The target was a GXWXG domain-containing protein from Botryosphaeriaceae.

Target sequence: MNSNSPEKRVLQLIDADDEDNGADVRELRSLFDALAPIQPSELLGDWSGGDFHGYGEKATHPLHAMLETYRWAGMLVESFEDAKPVMTWTDEGMRVENEYWGRAVIRELKMRDVLSACCIFDRWPIFYHFRRVSDSTIMGMTEFKDDAMKQAGDYYFWIRK

Starting minibinder sequence: MTRKEKIPQEFSIAFFELLNKALAIVRAKNGDEDTEENREEHRKLASKFVKAKAKEMIAELKQ

Modelled complex:
């Protein structure tokens, strides 16, 4: 096992269940930037998702509170022209589309010198950027174009099959 | 549109307002310089506002 592997560290952060294993935003950025790009076809499917242990204390971000309120349940990519980036859990344990955040398309986009798959929201100036963690796990980064959102900084999450 | 569907939409709209409110407060207090200290203060204040708004809206649903 390579203890310096960014893939293994991301998996530790996803699977951790205590506060001492959380990451700050600088570690999350460094991990994301070190991971390999993905092709758009790798995003097809039905993904559960979440954010990282440590948000709310070490990596404070207002989107963390938002995702908890919505009970974010991952994303669904039916085609490159039809993605649902914000799925939520109902009280009955079902997953439903959040219509406010709406739909999106999948493209390739070069960001910080890496060409990778990107989910581009139809109604909002929001981009999800992606990197590979494993065959079943992908790390995401939410980029915002709004000034106040840019000041809050990038927001990191994961999706898993 | 039902009340349950409207509440998540209203909360999402409020999110952007709260981020802008928090940023304006930090800038009024500390000036407009883009420093990590000011970014962190903004994130903390915005998170506090978002949590408070979520609690308020959940309480309204229980009426």
């Amino acid at each position: 096992m390579n203890s310096n592997s960014p893939e293994k560290r991301v998996l530790q952060l996803i699977d951790a269940d205590d506060e001492d294993n959380g990451a700050d935003v600088r570690e999350l950025r460094s991990l994301f930037d070190a991971l390999a790009p993905i092709q758009p076809s790798e995003l097809l499917g039905d993904w559960s998702g979440g954010d990282f242990h440590g948000y709310g204390e070490k990596a404070t971000h207002p989107l963390h509170a938002m995702l908890e309120t919505y009970r974010w349940a991952g994303m669904l990519v039916e085609s490159f022209e039809d993605a649902k980036p914000v799925m939520t859990w109902t009280d009955e344990g079902m997953r439903v589309e959040n219509e406010y955040w709406g739909r999106a398309v999948i493209r390739e986009l070069k960001m910080r010198d890496v060409l990778s798959a990107c989910c581009i929201f139809d109604r909002w100036p929001i981009f999800y950027h992606f990197r590979r963690v494993s065959d079943s796990t992908i790390m995401g980064m939410t980029e915002f174009k709004d000034d106040a959102m840019k000041q809050a900084g990038d927001y990191y999450f994961w999706i898993r099959k | 549109m039902t009340r349950k569907e409207k509440i998540p939409q209203e909360f999402s709209i409020a999110f952007f307002e709260l981020l802008n409110k928090a940023l304006a407060i930090v800038r009024a207090k500390n000036g407009d310089e883009d420093t990590e200290e000011n970014r962190e203060e903004h994130r903390k204040l915005a998170s506090k506002f978002v949590k408070a708004k979520a609690k308020e809206m959940i309480a309204e649903l229980k009426q």

Nothing here was measured: the structures and the outcomes alike are computed predictions.

## Trial 1: I13E

I13, on the binder's first helix, rested against the target's Y100. With I13E in place, binding was expected to stay about level with the starting design, which was retained. Glutamate still touched Y100, suggesting that this contact did not require a fully hydrophobic side chain.

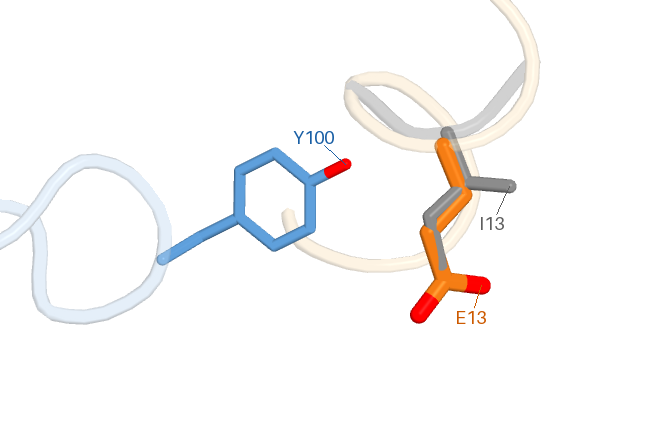
I13E beside the target's Y100, with the old side chain in gray, the new one in orange and target residues in blue. Here and below, any dashes link polar atoms that lie close in one sampled model; the text goes by what most predictions agree on, which may be fewer bonds.

## Trial 2: A46F

A46, on the binder's second helix, sat against the target's P62. A46F was expected to weaken binding and was dropped. The variant could not be placed reliably on the target, perhaps because a phenyl ring needed more room than the alanine's methyl group.

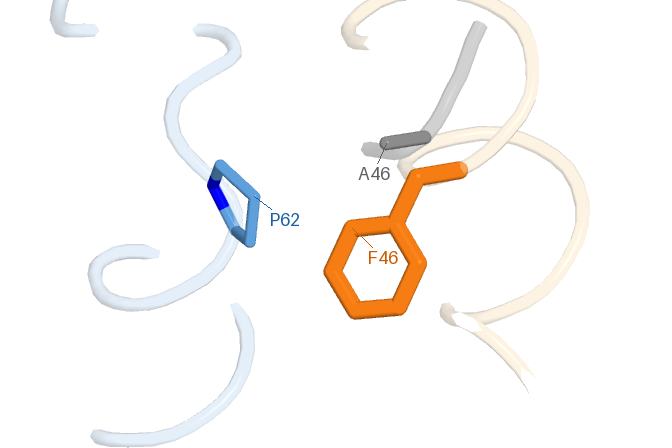
A46F beside the target's P62.

## Trial 3: Q9I

Q9, in the first helix, leaned on the target's Y100. Q9I seemed to matter little for predicted binding, so glutamine stayed. Isoleucine kept the contact, which suggests that the carbon portion of either side chain could serve against the ring.

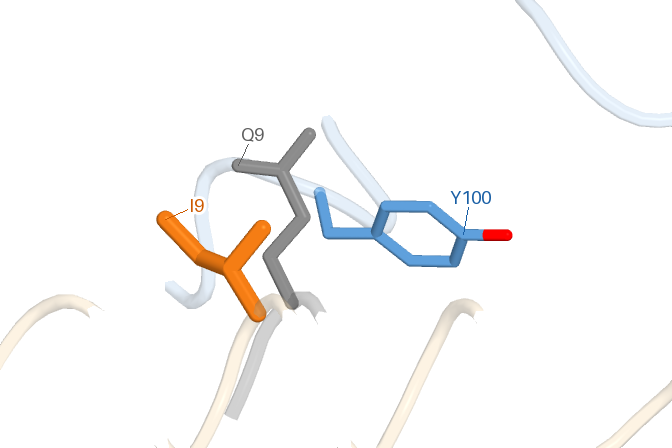
Q9I next to the target's Y100.

## Trial 4: Q9V+S47F+K51M

Q9 touched the target's Y100. On the binder's second helix, S47 grazed target residues T60, H61 and P62, while K51 met the target's A65. Together, Q9V+S47F+K51M weakened predicted binding and were discarded. No dependable bound arrangement emerged, and the loss could not be assigned to any one mutation.

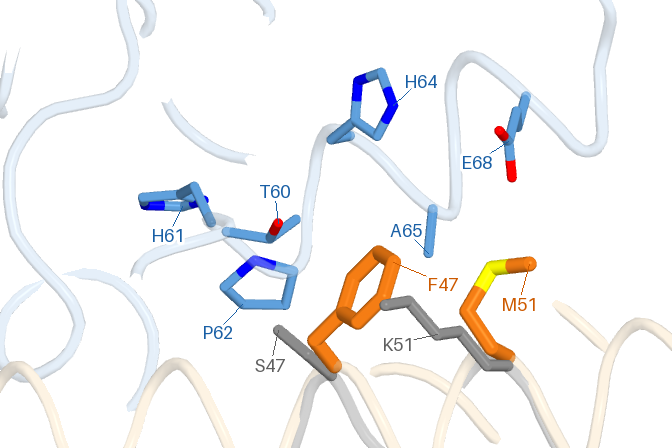
S47F and K51M with target residues T60, H61, P62, H64, A65 and E68.

## Trial 5: F16M

F16, midway along the first helix, lay against the target's W101 and M149. Once F16M was made, binding was expected to rise far above that of the starting design, making this the best design so far.

Methionine kept both partners and also reached the target's Y100 and F144. Its flexible chain probably fitted this aromatic patch better than a rigid ring. Contacts shifted elsewhere too: the binder's K4 met the target's D91, while its S12 lost a hydrogen bond to the target's Y70.

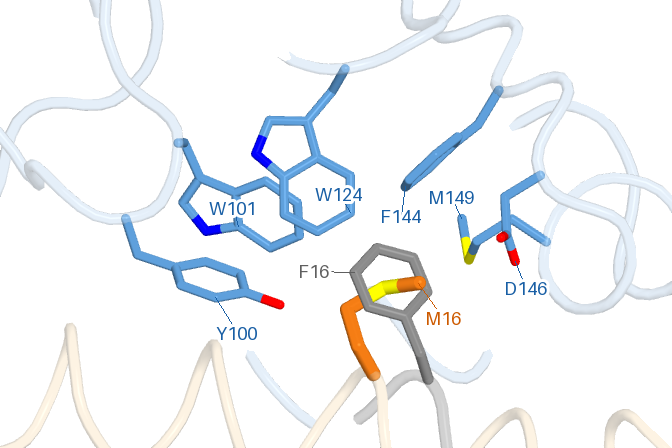
F16M among target residues Y100, W101, F144 and M149.

## Trial 6: P8L

P8, early in the first helix, contacted the target's Y70 and T88. P8L was expected to weaken binding, so the design carrying only F16M stayed. Leucine touched Y70 and formed a backbone hydrogen bond to it, but lost T88. The binder's K4 and E5 also left the target's D91 and T90, so the start of the helix may have sat less well.

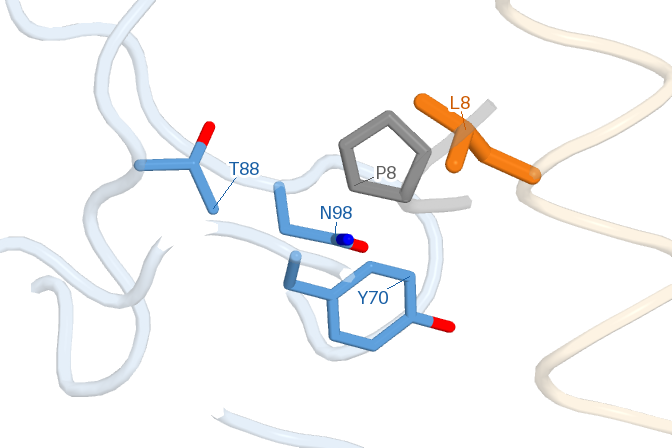
P8L with the target's Y70, T88 and N98.

## Trial 7: R39Y

R39, on the second helix, hydrogen-bonded to the backbone of the target's K150 and Q151 and lay along Q151. R39Y seemed to hurt predicted binding badly and was rejected. The variant had no trustworthy placement. Arginine can donate several hydrogen bonds from the end of a long chain, which tyrosine probably could not reproduce.

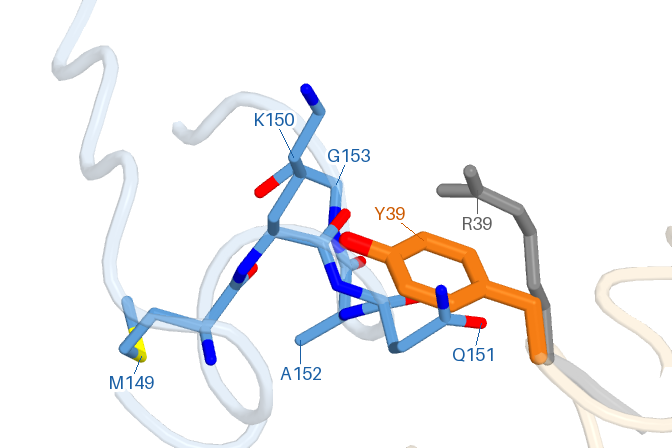
R39Y, overlaid on the earlier design's pose, near the target's K150, Q151 and A152.

## Trial 8: P8L+V26R+S47V

The binder's P8 rested on the target's Y70 and T88, and its V26, late in the first helix, had no steady partner. S47 only brushed the target around H61 and P62. P8L+V26R+S47V strengthened predicted binding, and all three joined F16M in the best design so far.

V47 now packed against the target's H61 and P62, L8 touched its Y70, and the new arginine just reached its Q151. The binder's H42 also gained a hydrogen bond to the backbone of the target's A148. Valine's added hydrophobic contact is a plausible contributor, especially as P8L had fared worse alone, but no variant isolated it.

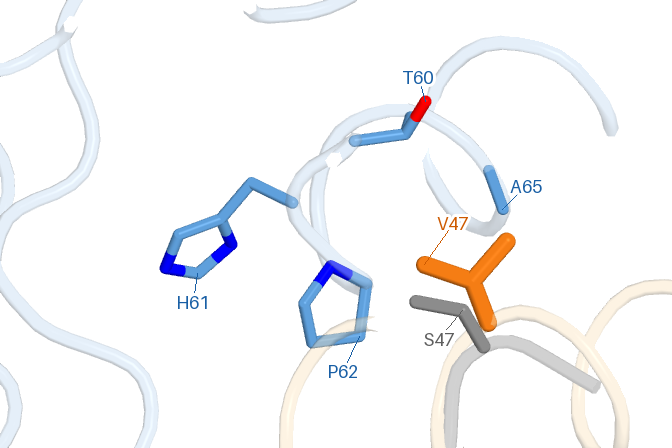
S47V facing the target's T60, H61, P62 and A65.

## Trial 9: D34E

D34, in the loop between the binder's helices, made only glancing contact with the target's Q151. With D34E, binding was expected to fall far below that of the best design so far, and aspartate stayed. The complex could not be modelled with confidence. So faint a contact does not explain why one extra methylene cost so much.

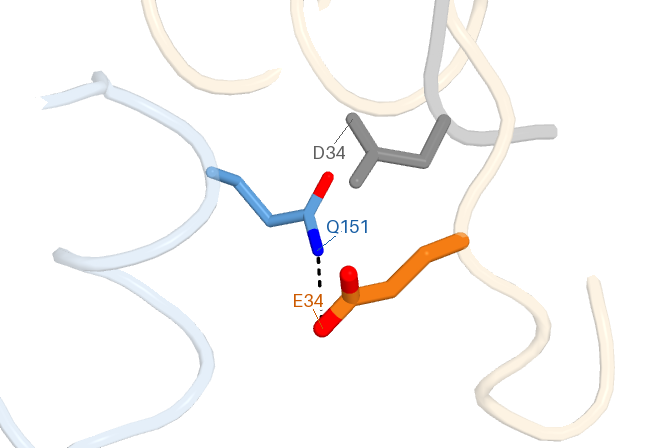
D34E near the target's Q151.

## Trial 10: D34S

D34S put a small, neutral side chain at the same loop position beside the target's Q151. It was expected to weaken binding greatly and was set aside. Again there was no reliable pose. Since neither a longer acid nor a smaller polar residue could stand in, aspartate's combination of length and charge may have helped shape the binder's own loop.

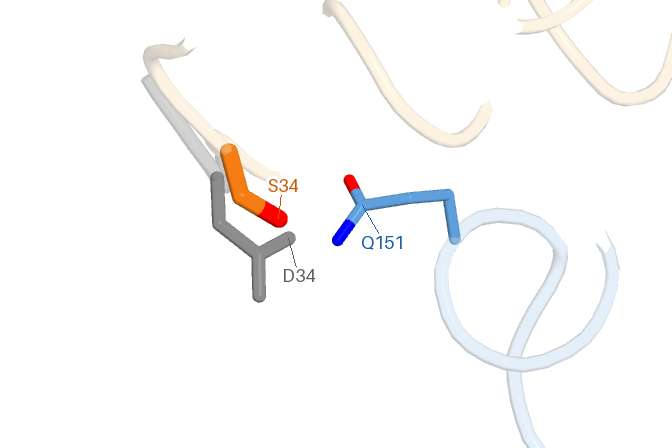
D34S, overlaid on the earlier design's pose, near the target's Q151.

## Trial 11: Q9I+L23F+E36F

In the first helix, Q9 touched the target's Y100 and L23 nestled against its D147, A148 and Q151. E36, in the second, skimmed the target's V25. Q9I+L23F+E36F seemed to hurt predicted binding severely and was not kept. No convincing placement was found. Q9I had been neutral in the starting design, so suspicion falls on the two bulky rings, though neither was tested alone.

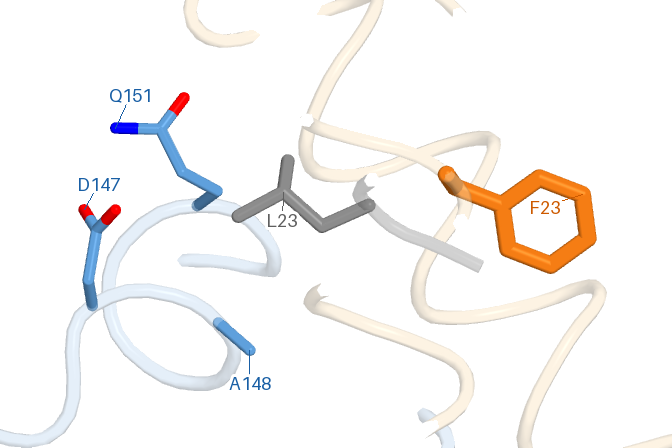
L23F, overlaid on the earlier design's pose, with the target's D147, A148 and Q151.

## Trial 12: S12F

S12, in the first helix, hydrogen-bonded to the target's Y70 in the best design so far and also touched its Y100 and W101. S12F strengthened predicted binding and was carried forward.

Phenylalanine gave up Y70, kept Y100 and W101, and added the target's M66. Nearby, the binder's L8 gained a backbone hydrogen bond to Y70 and a contact with the target's T69. Covering this hydrophobic patch with a ring was probably worth more than serine's hydrogen bond.

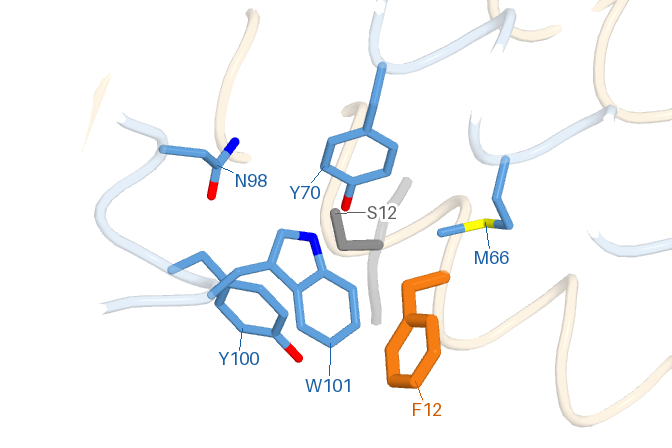
S12F among the target's M66, Y70, Y100 and W101.

## Trial 13: M57T

M57, toward the end of the second helix, scarcely reached the target's T69. With M57T, binding was expected to increase, and the variant became the best design so far. Threonine made a fuller contact with T69, possibly because a short, branched side chain settled there more readily than a long, mobile one.

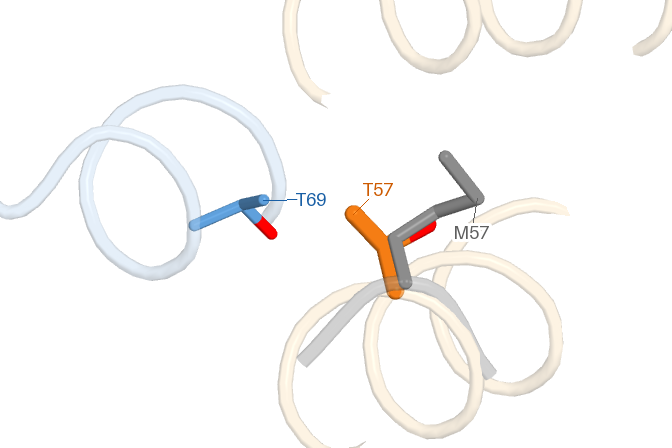
M57T beside the target's T69.

## Trial 14: K4F+M16Y+L61F

The binder's K4 formed a salt bridge with the target's D91, and M16 by now lay against the target's D146 and M149. L61, near the binder's end, grazed the target's T69. K4F+M16Y+L61F sharply weakened predicted binding and was dropped.

F4 found no steady partner, Y16 touched the target's W101 and M149, and F61 remained marginal. The lost salt bridge and the return of a ring to position 16 are both plausible causes, but this trial could not separate them.

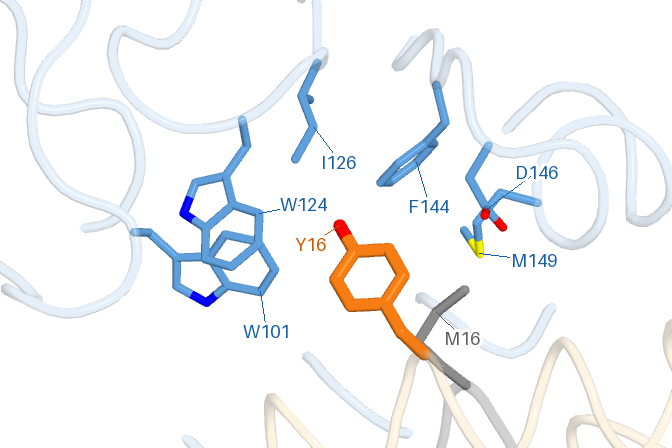
M16Y among target residues W101, F144, D146 and M149.

## Trial 15: H42F

H42, on the second helix, hydrogen-bonded to the backbone of the target's A148 and touched its Q151 and A152. H42F was expected to leave binding much as it was, so histidine remained. Phenylalanine packed against all three residues, and the binder's R39 regained a hydrogen bond to the backbone of the target's K150. Those gains may have offset the bond that histidine had supplied.

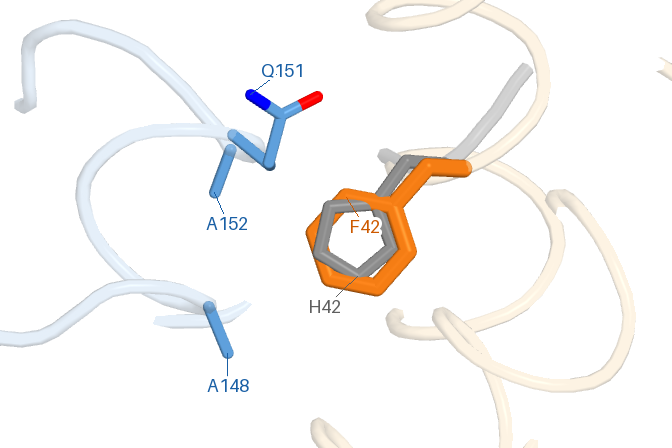
H42F with the target's A148, Q151 and A152.

## Trial 16: L8V

The binder's L8 lay across the target's T69 and Y70, with a backbone hydrogen bond to Y70. L8V seemed to hurt predicted binding, and leucine was kept. Valine preserved both interactions with Y70 but lost T69, probably for lack of reach. The binder's M16 also lost touch with the target's M149.

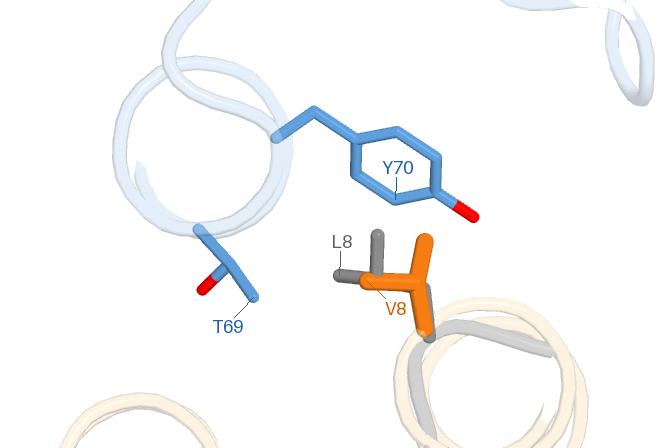
L8V beside the target's T69 and Y70.

## What this target wants

The best design overall carried P8L+S12F+F16M+V26R+S47V+M57T. It was predicted to bind far better than the starting design, with a confidently modelled interface.

Final sequence: MTRKEKILQEFFIAFMELLNKALAIRRAKNGDEDTEENREEHRKLAVKFVKAKAKETIAELKQ

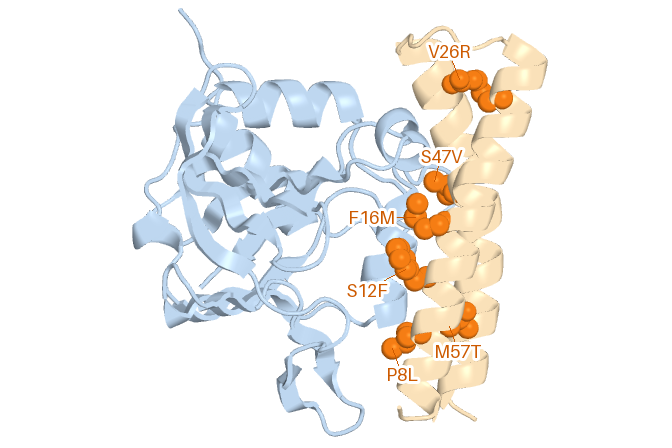
The final complex, with the target in pale blue, the binder in pale orange and the side chains that differ from the start as orange spheres.

The predictions favor a hydrophobic face on the binder's first helix, where F11, F12, F15, M16 and L19 covered target residues including P62, M66, Y100, W101 and M149. Shape mattered within that face: a ring outdid serine at position 12, while flexible methionine far outdid phenylalanine at 16. Position 8 depended on context, with leucine better than valine late on but worse than proline as an earlier single mutation. Positions 9 and 13 accepted both the polar and nonpolar residues compared singly.

On the second helix, the predictions favor compact side chains, with A46 and V47 against the target's P62 and T57 against its T69, while position 42 took either histidine or phenylalanine. Around this core, the binder's K4 and R27 formed salt bridges with the target's D91 and D147, and its R43 hydrogen-bonded to the target's backbone, though none was tested alone. The predictions argue against putting a bulky ring at position 46, trading R39 for tyrosine, or replacing the loop's D34, however little it appeared to touch the target.